# Designing a minibinder for L-rhamnose mutarotase

The target is L-rhamnose mutarotase from *Leifsonia poae*.

Target sequence: MLLPMSADAQTRRVAFQLRVKPDRLDEYLDRHTAVWPEFLAEMEAAGVRNYSIFSRGDGVLFGYYECDDPAASQAQLTATDVDARWQAEMEEFFDRSQAGVEGFTDLVEVFNLDAQLSRARAEGFTG

Starting binder sequence: DEEEFRRLLIEFLRLILEFIKLVRNGANLEDFIEIYEKIKKVFRELRKVLPPGDPDVKPVLRAFAAFFAAYRKAAPRARRRERQ

Structure prediction before any mutation:
Amino acid sequence: MLLPMSADAQTRRVAFQLRVKPDRLDEYLDRHTAVWPEFLAEMEAAGVRNYSIFSRGDGVLFGYYECDDPAASQAQLTATDVDARWQAEMEEFFDRSQAGVEGFTDLVEVFNLDAQLSRARAEGFTG
Amino acid sequence: DEEEFRRLLIEFLRLILEFIKLVRNGANLEDFIEIYEKIKKVFRELRKVLPPGDPDVKPVLRAFAAFFAAYRKAAPRARRRERQ
């Protein structure tokens, strides 16, 4: 790993919003029906788990994934040739006029069922 | 090649310093996009010149991870182009 891991490293849940050009949305979605196996394997090797992308239908999409260290996972992926090829193919779809450099906006987690149940049960809840 | 690694590392660090200046000076979004793409390109070249398992791999990955974390915080706060 890139930095010393804390002894208590925890699974992180990451959610983000992205924007694609509305008139290119259908093509963008089609490109995700069979993502390259090499890229899938590199995402898994970088520690990415449970990665889903959800479409709002108007060019706004939401991504969600889990990993231990999001910045480390991103560094590992960015170093691969397959990520470079995938990003180069996706570049034309992004609507950069309303979002950050890659069209991504990080979202803040406000609720997680398992975390709250675990805390409640540790404090005596019996259901 | 050690000489190519050194050249790329110097360029990588120089670009990160430019990024730090952009953050401190309140640069616009277009400046952040430009510097991000340059840093990413040099980082990929740095990783390519290092053999698997080389002791410099971890520090290079760590440096990019730290940059990326700072970038994700700074770029969304930058002034955006008007849509109208």
């Amino acid at each position: 790993m890139l930095l010393p891991m804390s002894a208590d490293a925890q699974t992180r849940r990451v959610a983000f919003q992205l924007r694609v050009k509305p008139d290119r949305l259908d093509e963008y979605l089609d490109r995700h029906t069979a993502v390259w196996p090499e890229f899938l394997a590199e995402m898994e090797a970088a520690g990415v788990r449970n990665y889903s992308i959800f479409s709002r239908g108007d060019g706004v999409l939401f991504g969600y994934y889990e990993c231990d260290d999001p910045a480390a996972s991103q560094a590992q992926l960015t170093a691969t040739d397959v990520d470079a090829r995938w990003q180069a193919e996706m570049e034309e779809f992004f609507d950069r006029s309303q979002a950050g450099v890659e069209g991504f906006t990080d979202l803040v987690e406000v609720f997680n069922l398992d975390a709250q149940l675990s805390r409640a049960r540790a404090e005596g809840f019996t259901g | 090649d050690e000489e190519e690694f050194r050249r790329l590392l110097i360029e990588f660090l120089r670009l990160i310093l430019e990024f730090i200046k952009l953050v401190r000076n309140g640069a616009n979004l277009e400046d952040f996009i430009e510097i991000y793409e340059k840093i990413k390109k040099v980082f990929r070249e740095l990783r390519k010149v290092l053999p698997p398992g080389d002791p410099d791999v971890k520090p290079v990955l760590r440096a990019f991870a730290a940059f990326f974390a700072a970038y994700r915080k700074a770029a969304p706060r930058a002034r955006r182009r008007e849509r109208q």

Every structure here is a computed model, and every binding outcome is a prediction drawn from such models rather than a measurement.

## 1. L29Y

L29, on binder helix 2, rests against target loop residue G100. With tyrosine here, the binder is predicted to bind much more weakly, and the starting design remains the parent. The variant cannot be placed reliably on the target, perhaps because the larger ring lacks room beside the loop.

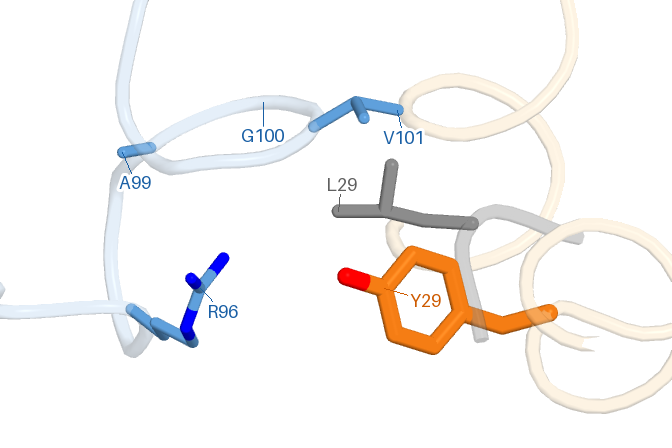
L29Y near target A99, G100 and V101, with the old side chain gray, the new one orange and target residues blue. The close-ups each come from a single predicted structure, whose polar contacts are dashed; the description keeps to bonds found in a majority of the models.

## 2. L29G

L29G removes the same side chain from beside target G100. Predicted binding is about the same, and the parent stays. The glycine makes no lasting contact, but the binder shifts and its I33 meets G100 instead. The leucine seems dispensable when a neighbor can take over.

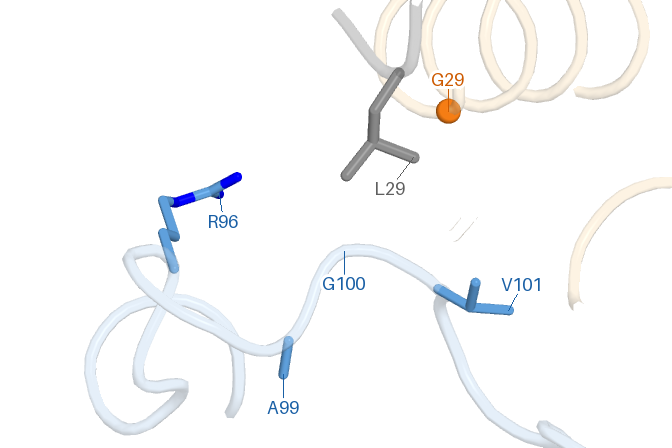
L29G beside target A99, G100 and V101.

## 3. R62Y and R81K

On binder helix 3, R62 lies against target L2 and L3, while R81 has no regular partner. Together, R62Y and R81K are expected to hurt, and neither is kept. The variant's position on the target is uncertain, so contacts cannot explain the loss.

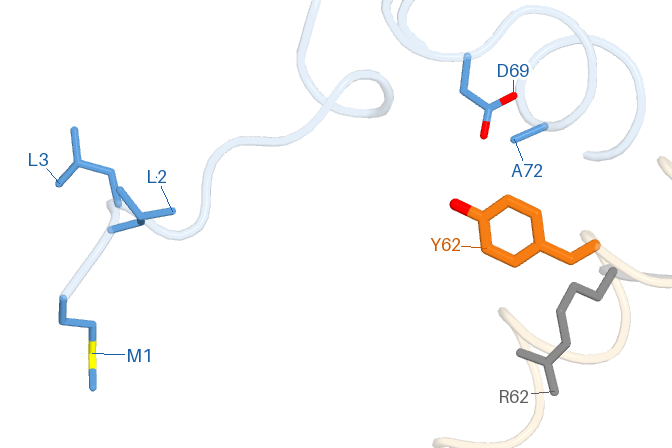
R62Y with target M1, L2 and L3.

## 4. F68W

F68, on binder helix 3, leans on Q74 in a target helix. The tryptophan variant is predicted to bind much more tightly and becomes the parent. The binder shifts, and W68 covers target P70 and A71 as well as Q74. Its broader ring probably buries more of this partly nonpolar surface.

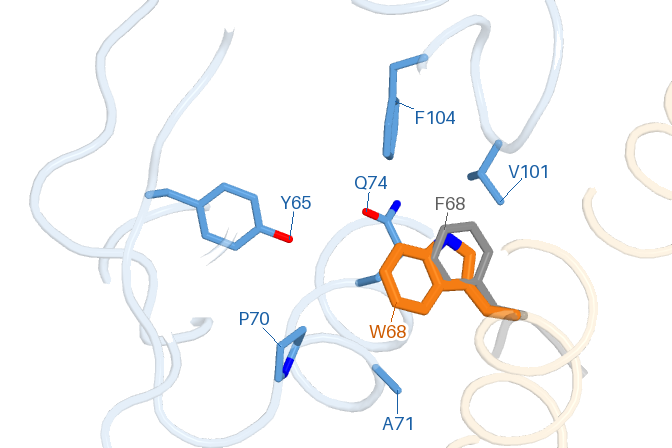
F68W with target P70, A71 and Q74.

## 5. P76Q

P76, farther along binder helix 3, has no persistent contact with the target. Glutamine here is expected to help, and it is carried forward. Q76 hydrogen-bonds to the backbone of target D106, although binder K48 loses its salt bridge to target D81. The gain may come from the new bond or from removing proline, which tends to disrupt helices.

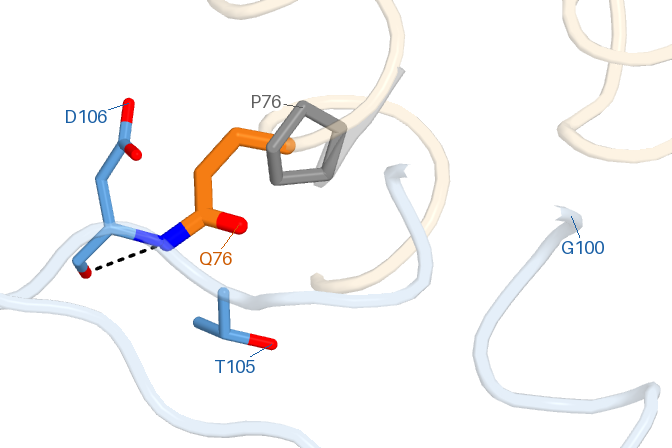
P76Q near target T105 and D106.

## 6. R44M

R44, on binder helix 2, lies against target T78 and A84, hydrogen-bonds to the T78 backbone and forms a salt bridge with target D83. The methionine variant is predicted to bind more weakly and is set aside. M44 only grazes T78 and A84. Methionine is long and flexible too, so the loss likely reflects arginine's missing charge and hydrogen-bond donors.

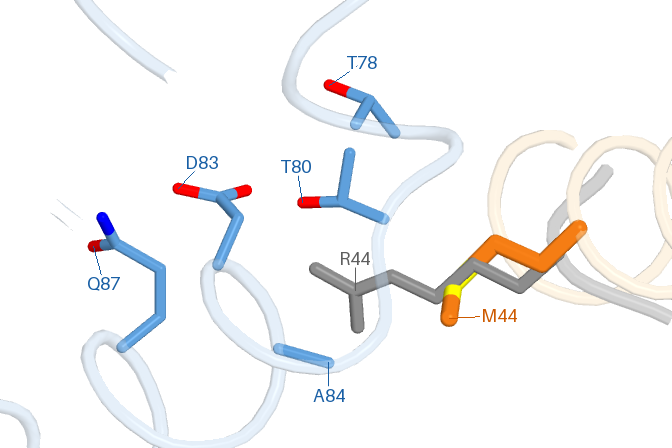
R44M with target T78, D83 and A84.

## 7. Y36A

In the parent, Y36 on binder helix 2 sits against target E102. Alanine is expected to hurt greatly, so tyrosine stays. A36 no longer holds the target, and the binder moves. Despite new contacts elsewhere, R44 loses its bridge to target D83, and W68 leaves target P70 and A71. The tyrosine ring apparently helps set the binder's overall position.

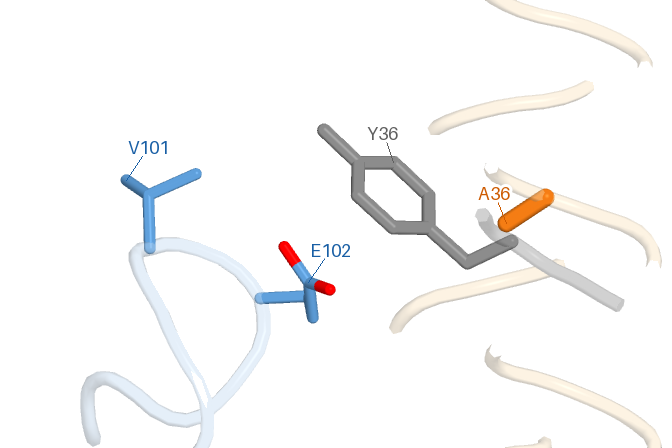
Y36A beside target V101 and E102.

## 8. F43N

F43, on binder helix 2, covers target T78 and A79. With asparagine, the binder is predicted to bind far more weakly, and the parent is unchanged. No dependable arrangement of the complex emerges. A small polar amide is probably a poor replacement for a ring lying over methyl groups.

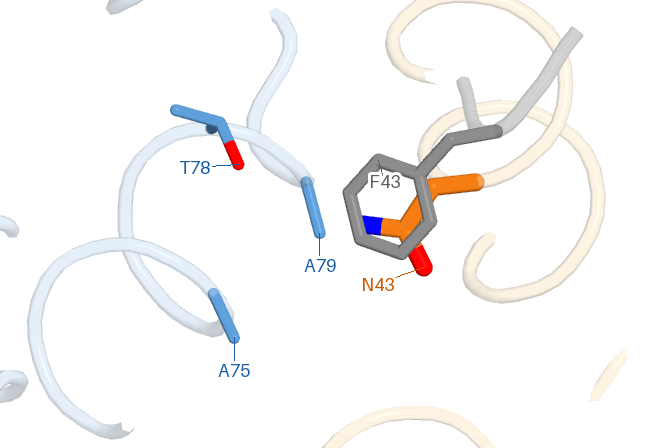
F43N with target A75, T78 and A79.

## 9. A65S

A65, on binder helix 3, is in contact with target A71. Serine is expected to hurt and is not retained. S65 keeps the contact and even adds a hydrogen bond to the A71 backbone. That bond may not repay the cost of stripping water from a hydroxyl, and serine also favors helices less than alanine does.

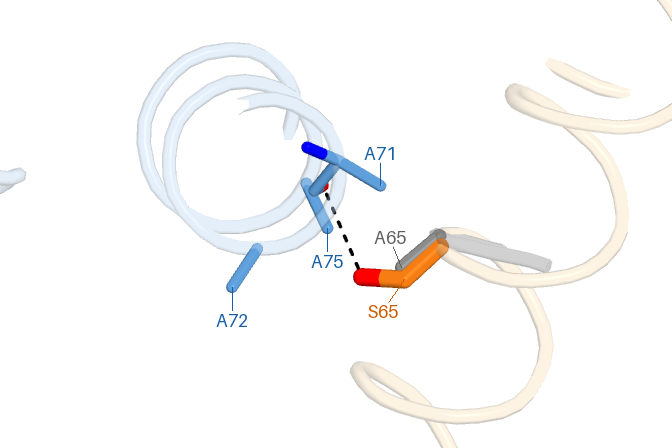
A65S with target A71, A72 and A75.

## 10. Y71R

Y71, on binder helix 3, makes no consistent target contact in the parent. The arginine variant is predicted to bind more weakly, so Y71 remains. R71 meets target G103 and forms a salt bridge with target D106. As the binder shifts, K48 regains its bridge to target D81 and R72 settles against D106, but Q76 loses its hydrogen bond. These mostly added contacts do not explain the decline.

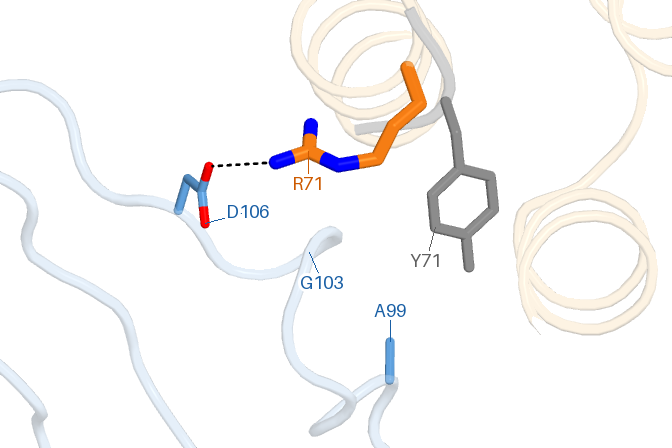
Y71R with target A99, G103 and D106.

## 11. E37R and R83A

E37, on binder helix 2, just brushes target G100, and R83, on helix 3, has no stable target contact. With E37R and R83A, the binder is predicted to bind more tightly, and both enter the parent.

R37 forms salt bridges with target E91 and E102 and hydrogen-bonds to the backbone of target A99, while binder A83 stays uninvolved. The binder shifts, and its Y71 and R79 hydrogen-bond to the backbones of target E102 and G103, respectively. Reversing a negative charge near glutamates is a plausible reason for the gain, though neither substitution is tested alone.

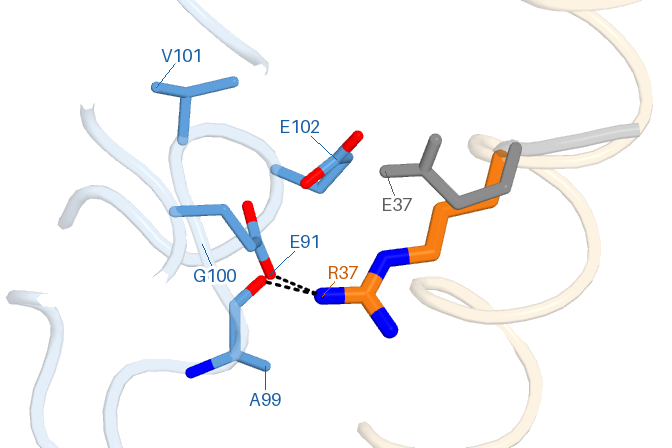
E37R with target E91, A99 and E102.

## 12. K40M and F64M

K40, on binder helix 2, rests on target T78, hydrogen-bonds to target Q87 and forms a salt bridge with target E102. F64, on helix 3, covers target A75 and T78. Changing both to methionine is expected to hurt badly, and the parent stands. The model finds no convincing placement. Losing the charge, the flat ring or both could be responsible.

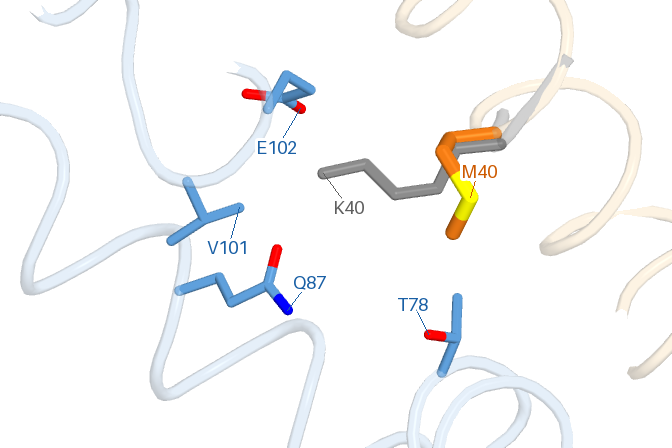
K40M, overlaid on the parent's pose, with target T78, Q87 and E102.

## 13. R44A and W68Q

Binder R44 now hydrogen-bonds to target Q87 in addition to touching T78, D83 and A84, and binder W68 spans target P70, A71 and Q74. The variant with R44A and W68Q is predicted to bind much more weakly and is dropped. Its docking is uncertain. Both positions matter when changed singly, so both losses may contribute.

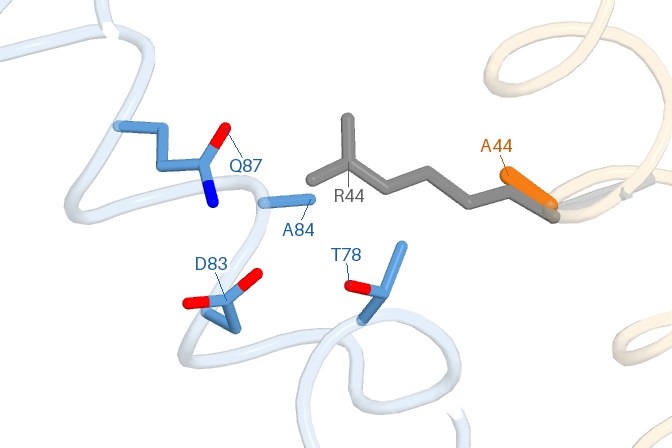
R44A, overlaid on the parent's pose, with target T78, D83, A84 and Q87.

## 14. R37Y and Q76E

Binder R37 engages target E91, A99 and E102, while binder Q76 now only skims target T105 and D106. R37Y with Q76E is expected to hurt, and the parent is retained. Y37 makes glancing contact with target E91 and G100, as E76 does with T105. Hydrogen bonds from binder K40 to target Q87 and from binder Y71 to target E102 disappear. Both substitutions make the binder more negative near acidic target residues, so either could be at fault.

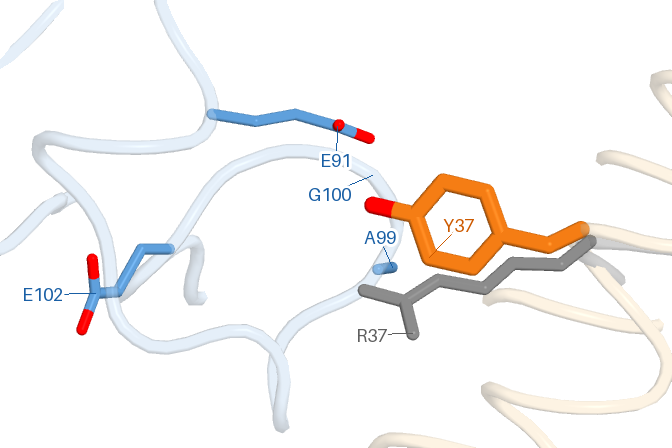
R37Y with target E91, G100 and E102.

## 15. R47H

R47, on binder helix 2, lies against target A79. Histidine leaves predicted binding essentially unchanged and is not adopted. H47 keeps the A79 contact, though binder R37 loses its hydrogen bond to target A99. This position seems to supply surface contact that does not depend on arginine's charge.

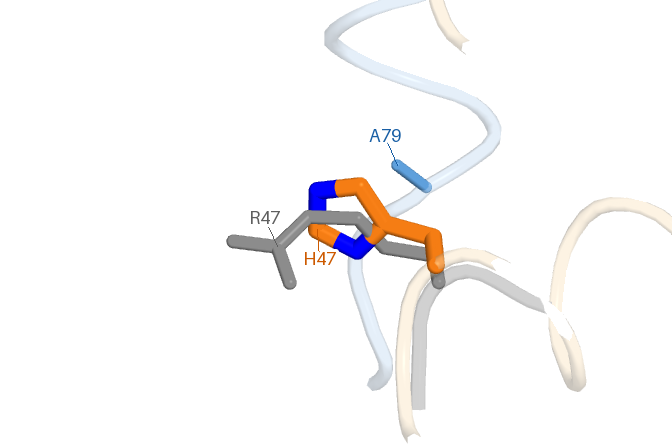
R47H beside target A79.

## 16. L61A

L61, on binder helix 3, makes only light contact with target A75 and A79. The alanine variant is predicted to bind far more weakly, so leucine stays. The complex has no well-defined arrangement. Such light contacts hardly explain so large a loss; L61 may instead support the binder's fold or neighboring side chains.

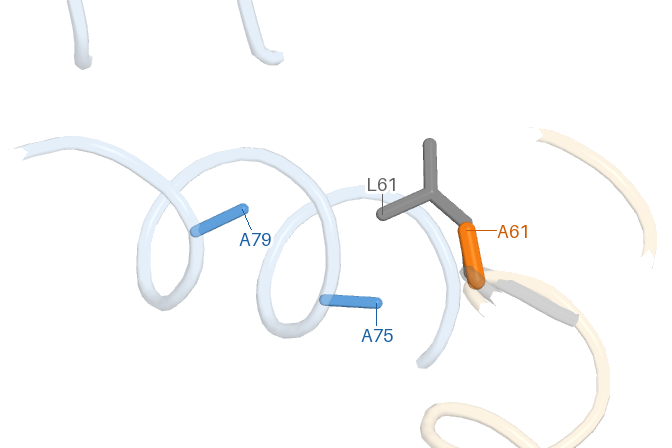
L61A, overlaid on the parent's pose, with target A75 and A79.

## 17. R44H

R44H replaces the binder arginine that engages target T78, D83, A84 and Q87. It is expected to hurt and is not carried forward. H44 touches target A79, D81 and A84 and hydrogen-bonds to D81 and the T80 backbone. The D83 bridge is gone, as is the bond from binder K40 to target Q87. Shorter and mostly neutral, histidine apparently cannot match arginine even with new partners.

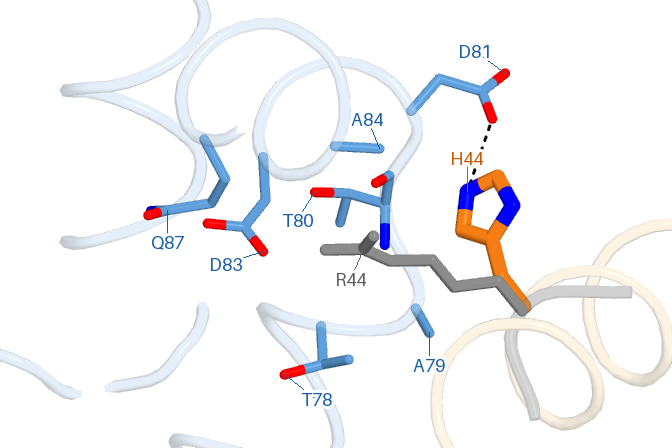
R44H with target T80, D81, D83 and A84.

## 18. R44Y and F64Y

Binder R44, with its bridge to target D83, and binder F64, over target A75 and T78, both become tyrosine. This variant is predicted to bind much more weakly, and the parent stays. It has no trustworthy placement. Losing arginine fits the other results at position 44, and a new hydroxyl at 64 may suit its nonpolar surroundings poorly, but their effects cannot be separated.

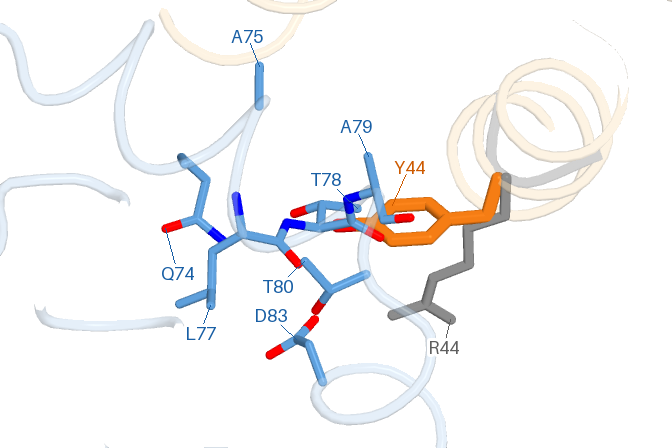
R44Y, overlaid on the parent's pose, with target T78, A79 and D83.

## The best design

The best design is variant 11, carrying E37R, F68W, P76Q and R83A. It is predicted to bind much more tightly than the starting design, and its interface is modeled with confidence.

Final binder sequence: DEEEFRRLLIEFLRLILEFIKLVRNGANLEDFIEIYRKIKKVFRELRKVLPPGDPDVKPVLRAFAAFWAAYRKAAQRARRREAQ

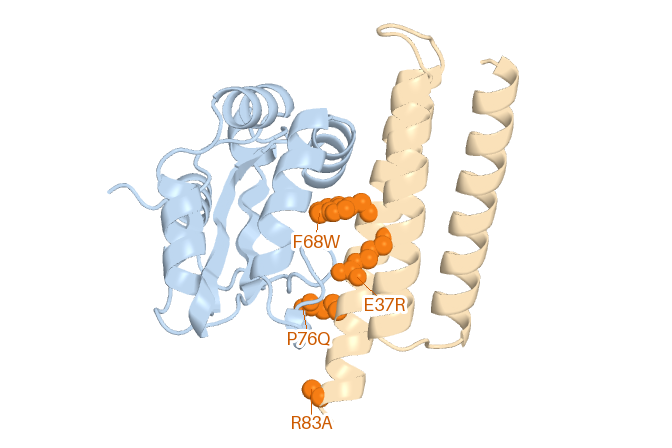
The final complex, with the target pale blue, the binder pale orange and side chains that differ from the start as orange spheres.

## What this target wants

Along the target helix from P70 to A79, the predictions favor largely nonpolar coverage: tryptophan at binder position 68, phenylalanine at 43 and a small alanine at 65. Binder F64 also lies here, though it is never changed alone.

Near the target's acidic residues, they favor long, positive side chains. The evidence is clearest for binder R44 facing target D83. Binder R37 and K40, facing target E91 and E102, fit the pattern but are changed only in paired substitutions. Along the target loop from A99 to D106, the favored binder keeps Y36 and Y71, with I33, R72 and R79 adding contacts. It also keeps L61 and has glutamine rather than proline at 76.

Binder position 29 tolerates glycine, and 47 tolerates histidine. The predictions argue against tyrosine at 29, polar replacements at 43 and 65, and trimming Y36 or L61 to alanine. They also warn against trusting an added hydrogen bond or salt bridge by itself: A65S and Y71R each make one, yet both are predicted to bind more weakly.